Interviewer: An arginine on a helix of the target, with a leucine and a phenylalanine right after it, marks this site on the Holliday junction resolvase RecU. The target sequence is: MNNRRTAASIRRSYTGARSRAEGAGFESIIDNACAYYRSIGLADIEKTPEPMRPIGSPDRAGRFLACYTKQAQPDYKGVLKGGRAINFEAKHTDSDRLTFDRVLTAQALRLSRTEALGGVAFVLCSFSGRAFYRVPWAVWKDMKRLFGRKYITQSDIEIYRVPFAAPGVLLFLEGVKEEQ

The binder is a nanobody, numbered sequentially along its chain, and starts as: EVQLVESGGGLVQPGGSLRLSCAASGVTSSNNIMGWFRQAPGKGREFVATHSISGSSYRTNYADSVKGRFTISRDNAGNSVYLQMNSLRAEDTAVYYCLFRGLDPDDLDGNPDYWGQGTQVTVSS

Predicted starting complex, target first:
Amino acid sequence: MNNRRTAASIRRSYTGARSRAEGAGFESIIDNACAYYRSIGLADIEKTPEPMRPIGSPDRAGRFLACYTKQAQPDYKGVLKGGRAINFEAKHTDSDRLTFDRVLTAQALRLSRTEALGGVAFVLCSFSGRAFYRVPWAVWKDMKRLFGRKYITQSDIEIYRVPFAAPGVLLFLEGVKEEQ
Amino acid sequence: EVQLVESGGGLVQPGGSLRLSCAASGVTSSNNIMGWFRQAPGKGREFVATHSISGSSYRTNYADSVKGRFTISRDNAGNSVYLQMNSLRAEDTAVYYCLFRGLDPDDLDGNPDYWGQGTQVTVSS
Repeated sequence: MNNRRTAASIRRSYTGARSRAEGAGFESIIDNACAYYRSIGLADIEKTPEPMRPIGSPDRAGRFLACYTKQAQPDYKGVLKGGRAINFEAKHTDSDRLTFDRVLTAQALRLSRTEALGGVAFVLCSFSGRAFYRVPWAVWKDMKRLFGRKYITQSDIEIYRVPFAAPGVLLFLEGVKEEQ
Repeated sequence: EVQLVESGGGLVQPGGSLRLSCAASGVTSSNNIMGWFRQAPGKGREFVATHSISGSSYRTNYADSVKGRFTISRDNAGNSVYLQMNSLRAEDTAVYYCLFRGLDPDDLDGNPDYWGQGTQVTVSS
């Protein structure tokens, strides 16, 4: 059997549970904000399910058998009041940087198509669950040219910082134009 | 509408220096990136240096090929950007283009690139 993508490539074990729990915390923050925006009629945004997750411990020769090589993060898609499309990726890090390749090629194509059609496209970033940024797709995709590197730091994107209202709502759409 | 006027190019010997200037007019965003890119014949446009202003902070970035030789700076008003080029080499020969991009966080899709017409730098004995 020639399956080089066995347990190590598809497993999302709980040995990384702390980092994954912090990422899951970010998803909960976004979900709460989406519910808020829906309740006040400003946006209707839904999370796209992850393409696959391990549902148990894989064995050494077999796996769950539906192997993936990537760690999926949910896409968020919807519409703003007025009908403007919105599409964004959520990326969490406990380090001092987010690298260009954190947005996968398929995700980048979808963000670019949304942007090309006049929609709102961005990467919503979390640094350690404490600071949050709405980085325009036009800036993220161009980071090598704009910042000279294939990664961004908080200082690179400080202008894109989004507020956290008390208690517990991340206002990641603050300042976004509803039309155009 | 942002308009960019470049100057300072010319012919210089290897080891020499030049200072490029780019003046921006029509600027409505105090948070922005300005910078320099270059294009040699038959090649793509290449990053040289950028200077970004975000609130009271700024950041400079350089291509590895020019670090230590080139210095990017701005005037006090922030509407002009300069590139001091020292220790010039033949491989620095190119048309140098000024870039401006606003960083208005409220306009996620309305911050277009503005480019100057280019200024020729030729390093030759």

Designer: That is the target's R145, followed by L146 and F147. Every structure and binding effect here is a computer prediction, not a measurement. Each step is made on the best design so far and compared with it.

Interviewer: Is the predicted effect of D113I on affinity positive, negative or null?

Designer: Negative. The binder's D113, in CDR3, forms a salt bridge with the target's R145, though it lies near the like-charged D142. Isoleucine cannot keep that bridge, and the variant has no reliable placement on the target.

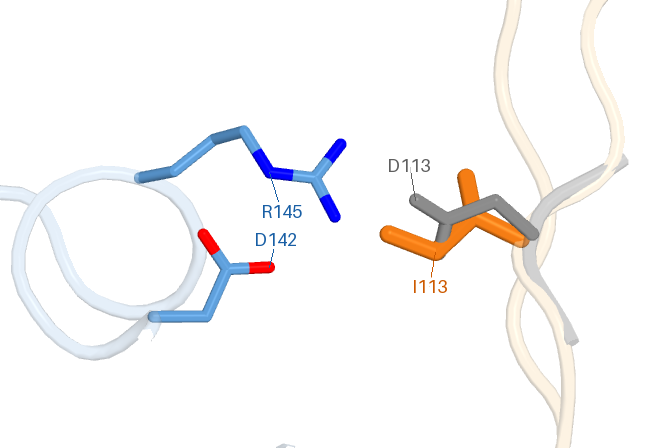
D113I overlaid on the earlier pose near D142 and R145, with the old side chain gray, the new one orange and target residues blue. These views use one predicted model apiece and draw its polar contacts as dashes; a bond that most other predictions lack is treated as absent in the text.

Interviewer: Would L99D+R101I+D107Y make the binder better?

Designer: Probably not; it looks worse. Within CDR3, L99 grazes R145 and D107 has no steady partner, but R101 bridges to the target's D142, hydrogen-bonds to A138's backbone and rests against L146. The new pose is uncertain, and blame can't be assigned.

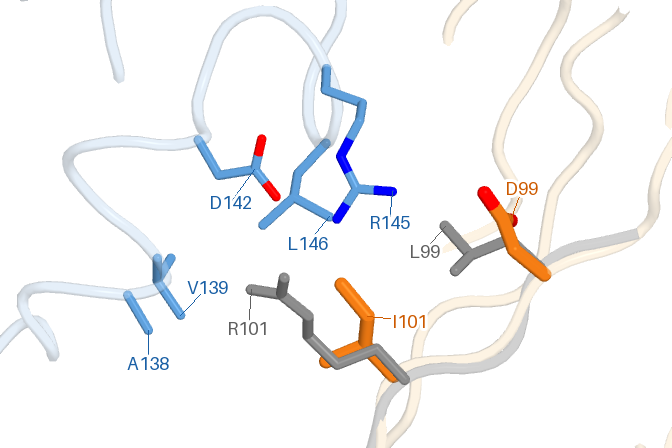
R101I and L99D overlaid on the earlier pose near D142, R145 and L146.

Interviewer: Is N31I+D106W+D113A neutral for binding?

Designer: No, it's predicted to be detrimental. N31 in CDR1 lies against the target's I159, and D106 in CDR3 against G175. Both grow bulkier while position 113 loses its charge, and no clear pose emerges.

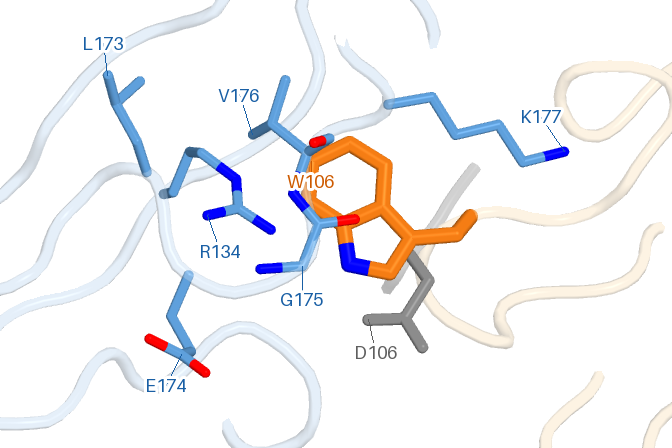
D106W overlaid on the earlier pose near R134, E174 and G175.

Interviewer: Which way does S54R+P105Y+D113F move predicted affinity?

Designer: Down. S54 in CDR2 hydrogen-bonds to the backbone of the target's I159, and P105 in CDR3 nestles against I159 and Y160. Larger residues may not fit, but the R145 bridge goes too, and the docking is unresolved.

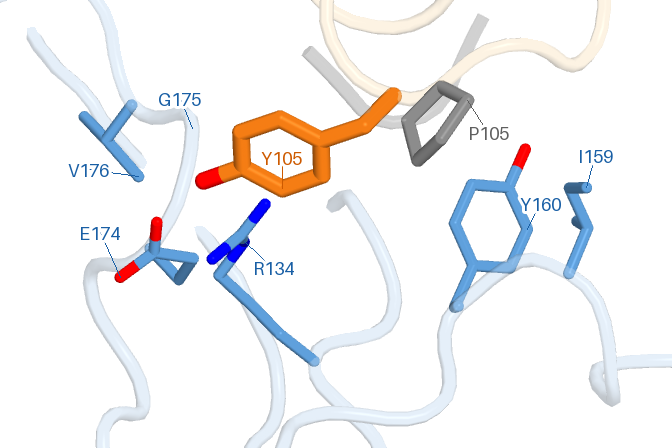
P105Y overlaid on the earlier pose near R134, I159 and Y160.

Interviewer: Would D113E improve the binder?

Designer: Probably not; it looks worse. Glutamate keeps the charge that pairs with R145 and is just one carbon longer, yet the model finds no dependable pose. Charge alone seems insufficient in this design.

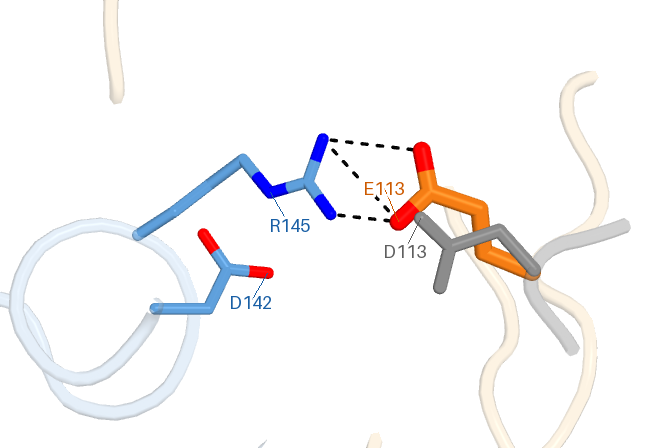
D113E beside the target's D142 and R145.

Interviewer: Does R59K+R101T+L103T leave binding unchanged?

Designer: No, it's expected to weaken it. R59 in CDR2 bridges to the target's D156, and L103 in CDR3 brushes I159 and Y160. Lysine keeps the charge, while threonine lacks R101's reach. With the pose in doubt, the cause stays open.

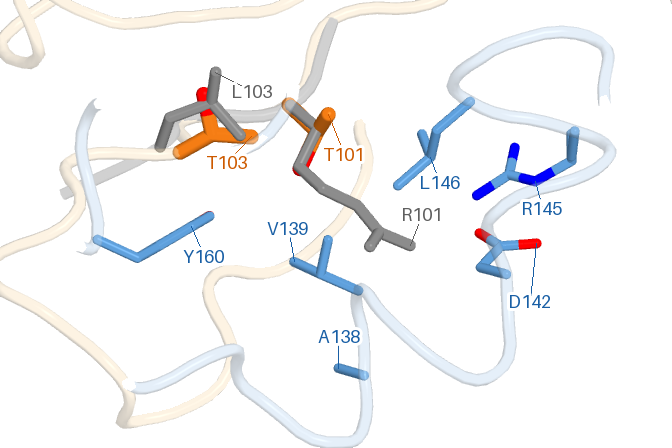
R101T and L103T overlaid on the earlier pose near D142, L146 and Y160.

Interviewer: Is the computed effect of R101W+P105H positive, negative or null?

Designer: Negative. Tryptophan gives up the D142 bridge, and histidine replaces a rigid proline whose backbone hydrogen-bonds to the target's R134. Either could explain why the binder no longer settles.

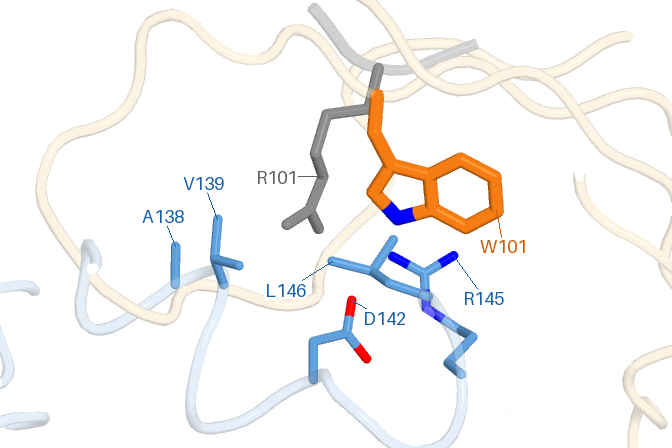
R101W overlaid on the earlier pose near D142, R145 and L146.

Interviewer: Would L99A+D113N help?

Designer: Probably not; it looks worse. Both positions face R145. Alanine shortens one side chain and asparagine neutralizes the other, leaving no trustworthy pose.

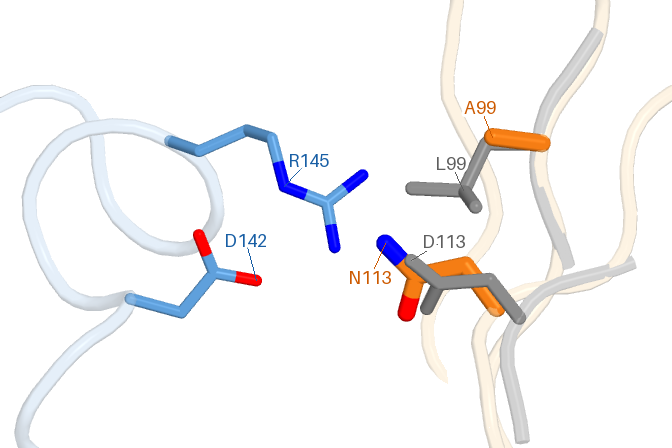
D113N and L99A overlaid on the earlier pose near D142 and R145.

Interviewer: Is P105L+D106N a neutral change?

Designer: No, the prediction is unfavorable. These CDR3 neighbors cover the target's I159, Y160 and G175. Losing proline may loosen the loop, but the placement is too uncertain to tell.

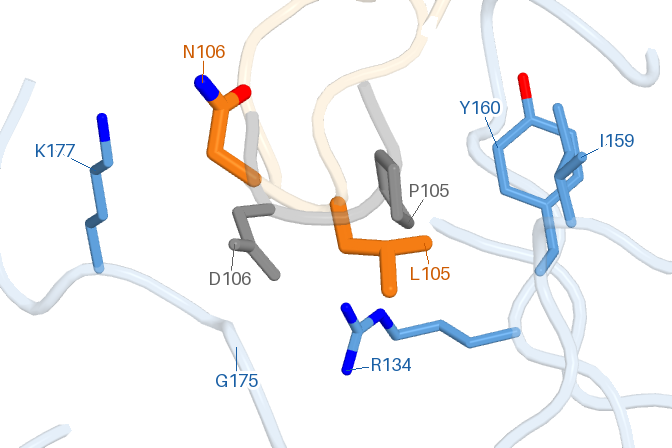
P105L and D106N near the target's R134, I159, Y160 and G175.

Interviewer: What sign does the predicted effect of R101I alone have?

Designer: Negative. Isoleucine removes the repulsion between R101 and the target's R145, but cannot make arginine's bonds to D142 and A138. No convincing pose results.

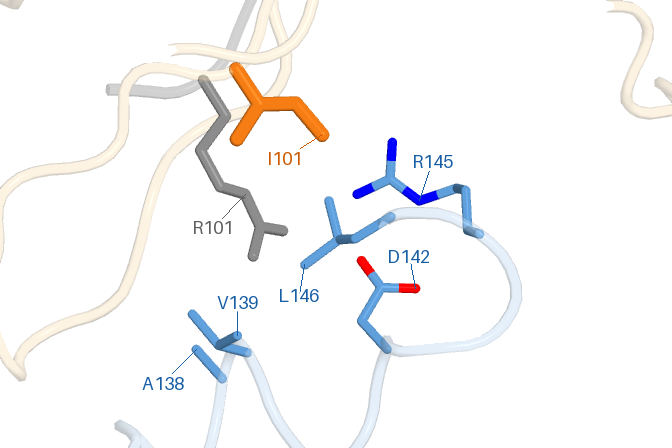
R101I near the target's A138, D142, R145 and L146.

Interviewer: Would R101Y make the binder better?

Designer: Probably yes, by a wide margin, and it becomes the best design so far. Tyrosine also drops those bonds and the repulsion, but keeps the L146 contact. Since isoleucine fares worse, I infer that the ring's shape matters. In CDR2, S52 gains F147 and S54 gains hydrogen bonds to the backbone of D156 and E158, though T50 loses its bond to L146.

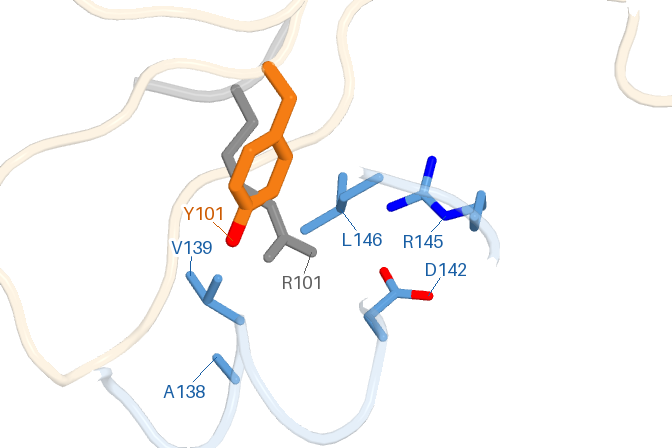
R101Y near the target's D142, R145 and L146.

Interviewer: Is S56Y+D109N neutral for binding?

Designer: Yes, about neutral in the prediction, so it isn't kept. In CDR2, S56's hydrogen bonds to the target's E158 dwindle to a light touch. In CDR3, the salt bridge from 109 to R84 becomes a hydrogen bond. L103 gains Y160, perhaps compensating.

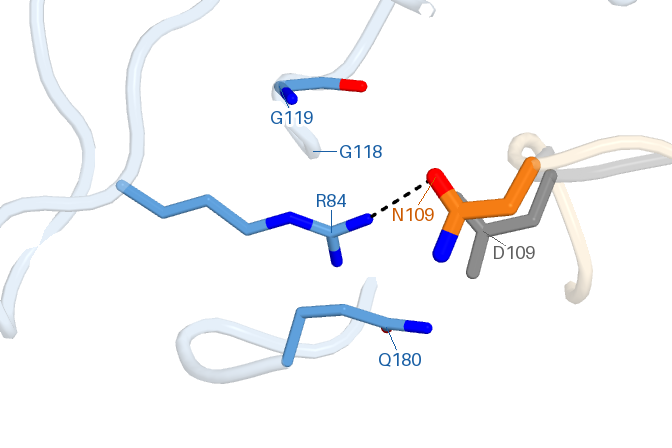
D109N near the target's R84.

Interviewer: Does R59Y raise predicted affinity, lower it or neither?

Designer: It lowers it sharply. Tyrosine escapes the like-charged R149 and leans on F147, S155 and D156, but forfeits the D156 salt bridge. The binder's S52, S56 and S57 lose contacts too, suggesting that the ring disturbs CDR2.

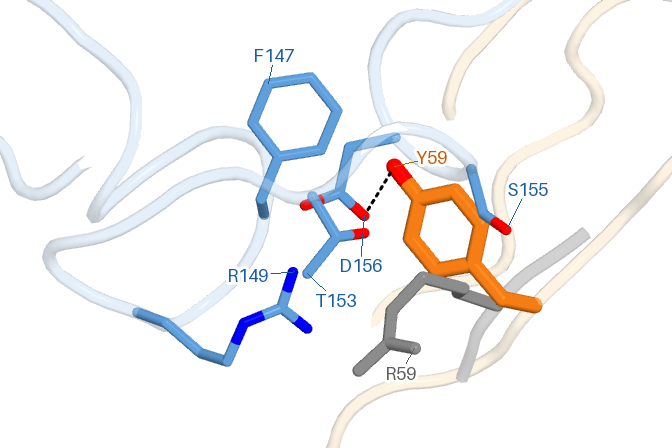
R59Y among the target's F147, R149, S155 and D156.

Interviewer: Would D104N+D106Y+N111H be an improvement?

Designer: Probably, yes, and these CDR3 swaps carry forward. Y106 trades aspartate's salt bridge with R134 for contact with E174, while keeping G175. N104 still only skims Y160, H111 has no steady partner, and framework N61 gains G148. Shedding negative charge near an acidic patch may help, but no swap is isolated.

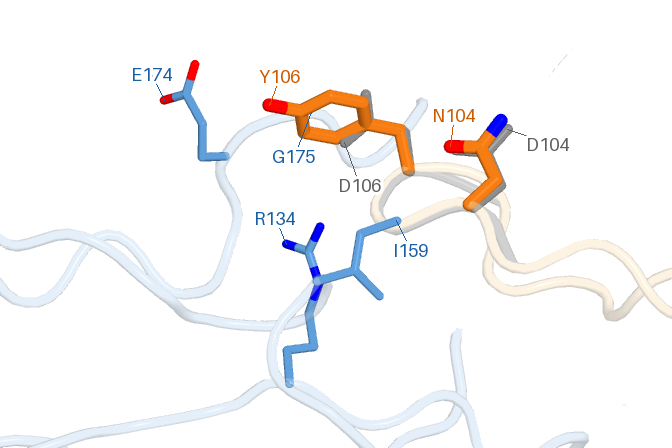
D106Y and D104N near the target's R134, I159, E174 and G175.

Interviewer: Is S54G a neutral change?

Designer: No, it's modelled as detrimental. The serine hydrogen-bonds to the backbone of the target's D156, E158 and I159. Glycine, with no hydroxyl, hardly makes contact, and S52, S56 and S57 lose contacts as well. S54 seems to anchor the loop.

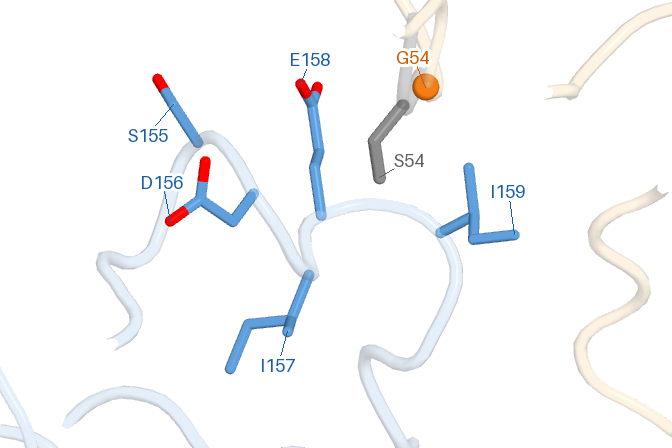
S54G beside the target's D156, E158 and I159.

Interviewer: Is the predicted effect of I33T+D107G positive, negative or null?

Designer: Strongly negative. I33 in CDR1 sits against the target's L146 and F147, while D107 only grazes P136. A smaller, polar threonine plausibly suits that greasy patch poorly, but glycine could also slacken CDR3. The pose becomes unreliable.

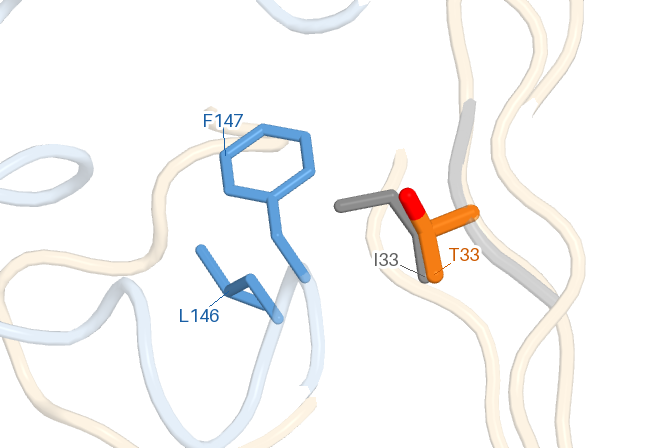
I33T overlaid on the earlier pose near L146 and F147.

Interviewer: Would D109G make the binder better?

Designer: Probably not; it looks unchanged and is set aside. Glycine gives up the R84 salt bridge and just brushes E115, while the binder's R59 gains a hydrogen bond to T153. That bridge appears dispensable.

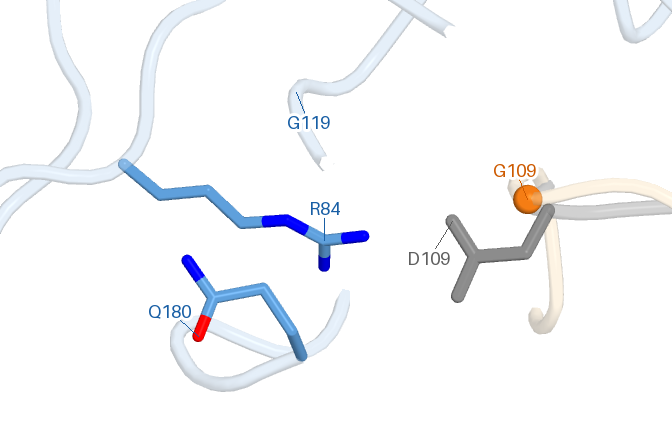
D109G near the target's R84.

Interviewer: Is D109G+D113E neutral for binding?

Designer: No, it's predicted to be beneficial, and both swaps stay. The R84 bridge goes, but E113 keeps the one to R145. The binder's T50 regains L146, R59 bonds to T153 and H111 reaches P136, while N61 loses G148 and Y106 loses E174. D109G alone is neutral, so glutamate appears to make the difference here, although it hurts the starting design.

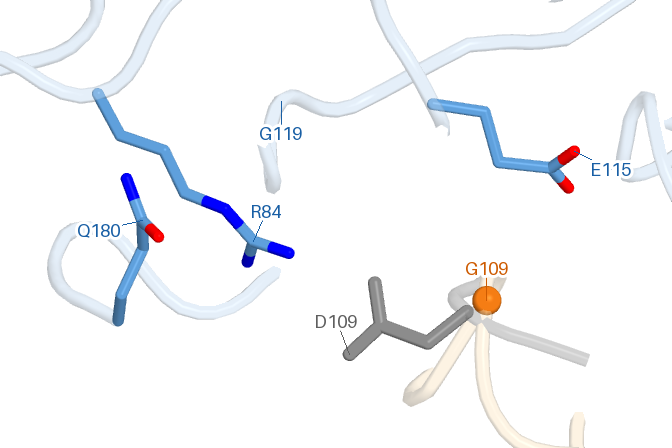
D109G near the target's R84 and E115.

Interviewer: Which design is best overall?

Designer: That one, carrying R101Y+D104N+D106Y+D109G+N111H+D113E. It has a confidently modelled interface and is predicted to bind far better than the start: EVQLVESGGGLVQPGGSLRLSCAASGVTSSNNIMGWFRQAPGKGREFVATHSISGSSYRTNYADSVKGRFTISRDNAGNSVYLQMNSLRAEDTAVYYCLFYGLNPYDLGGHPEYWGQGTQVTVSS

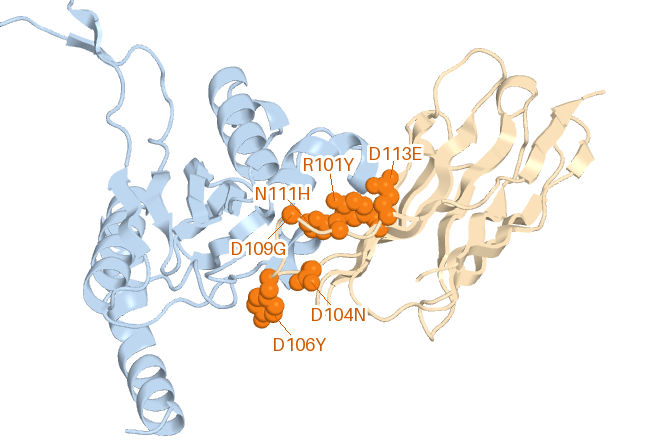
The final complex, with the target pale blue, the binder pale orange and changed side chains as orange spheres.

Interviewer: What does this target want from a binder?

Designer: The predictions favor hydrophobic cover for the target's L146 and F147, supplied by the binder's I33 and Y101. They favor an acid at 113 facing R145, its best length depending on the surrounding design. CDR2 does well with small hydrogen-bonding residues, especially S54, along the target's E158 and I159, and with arginine at 59. P105 and L108 cover the area around R134, though neither is tested alone.

They argue against isoleucine at 101, tyrosine at 59, glycine at 54 and, less certainly, an uncharged 113 or a polar 33. Not every salt bridge needs saving: the best design does without those to D142 and R84.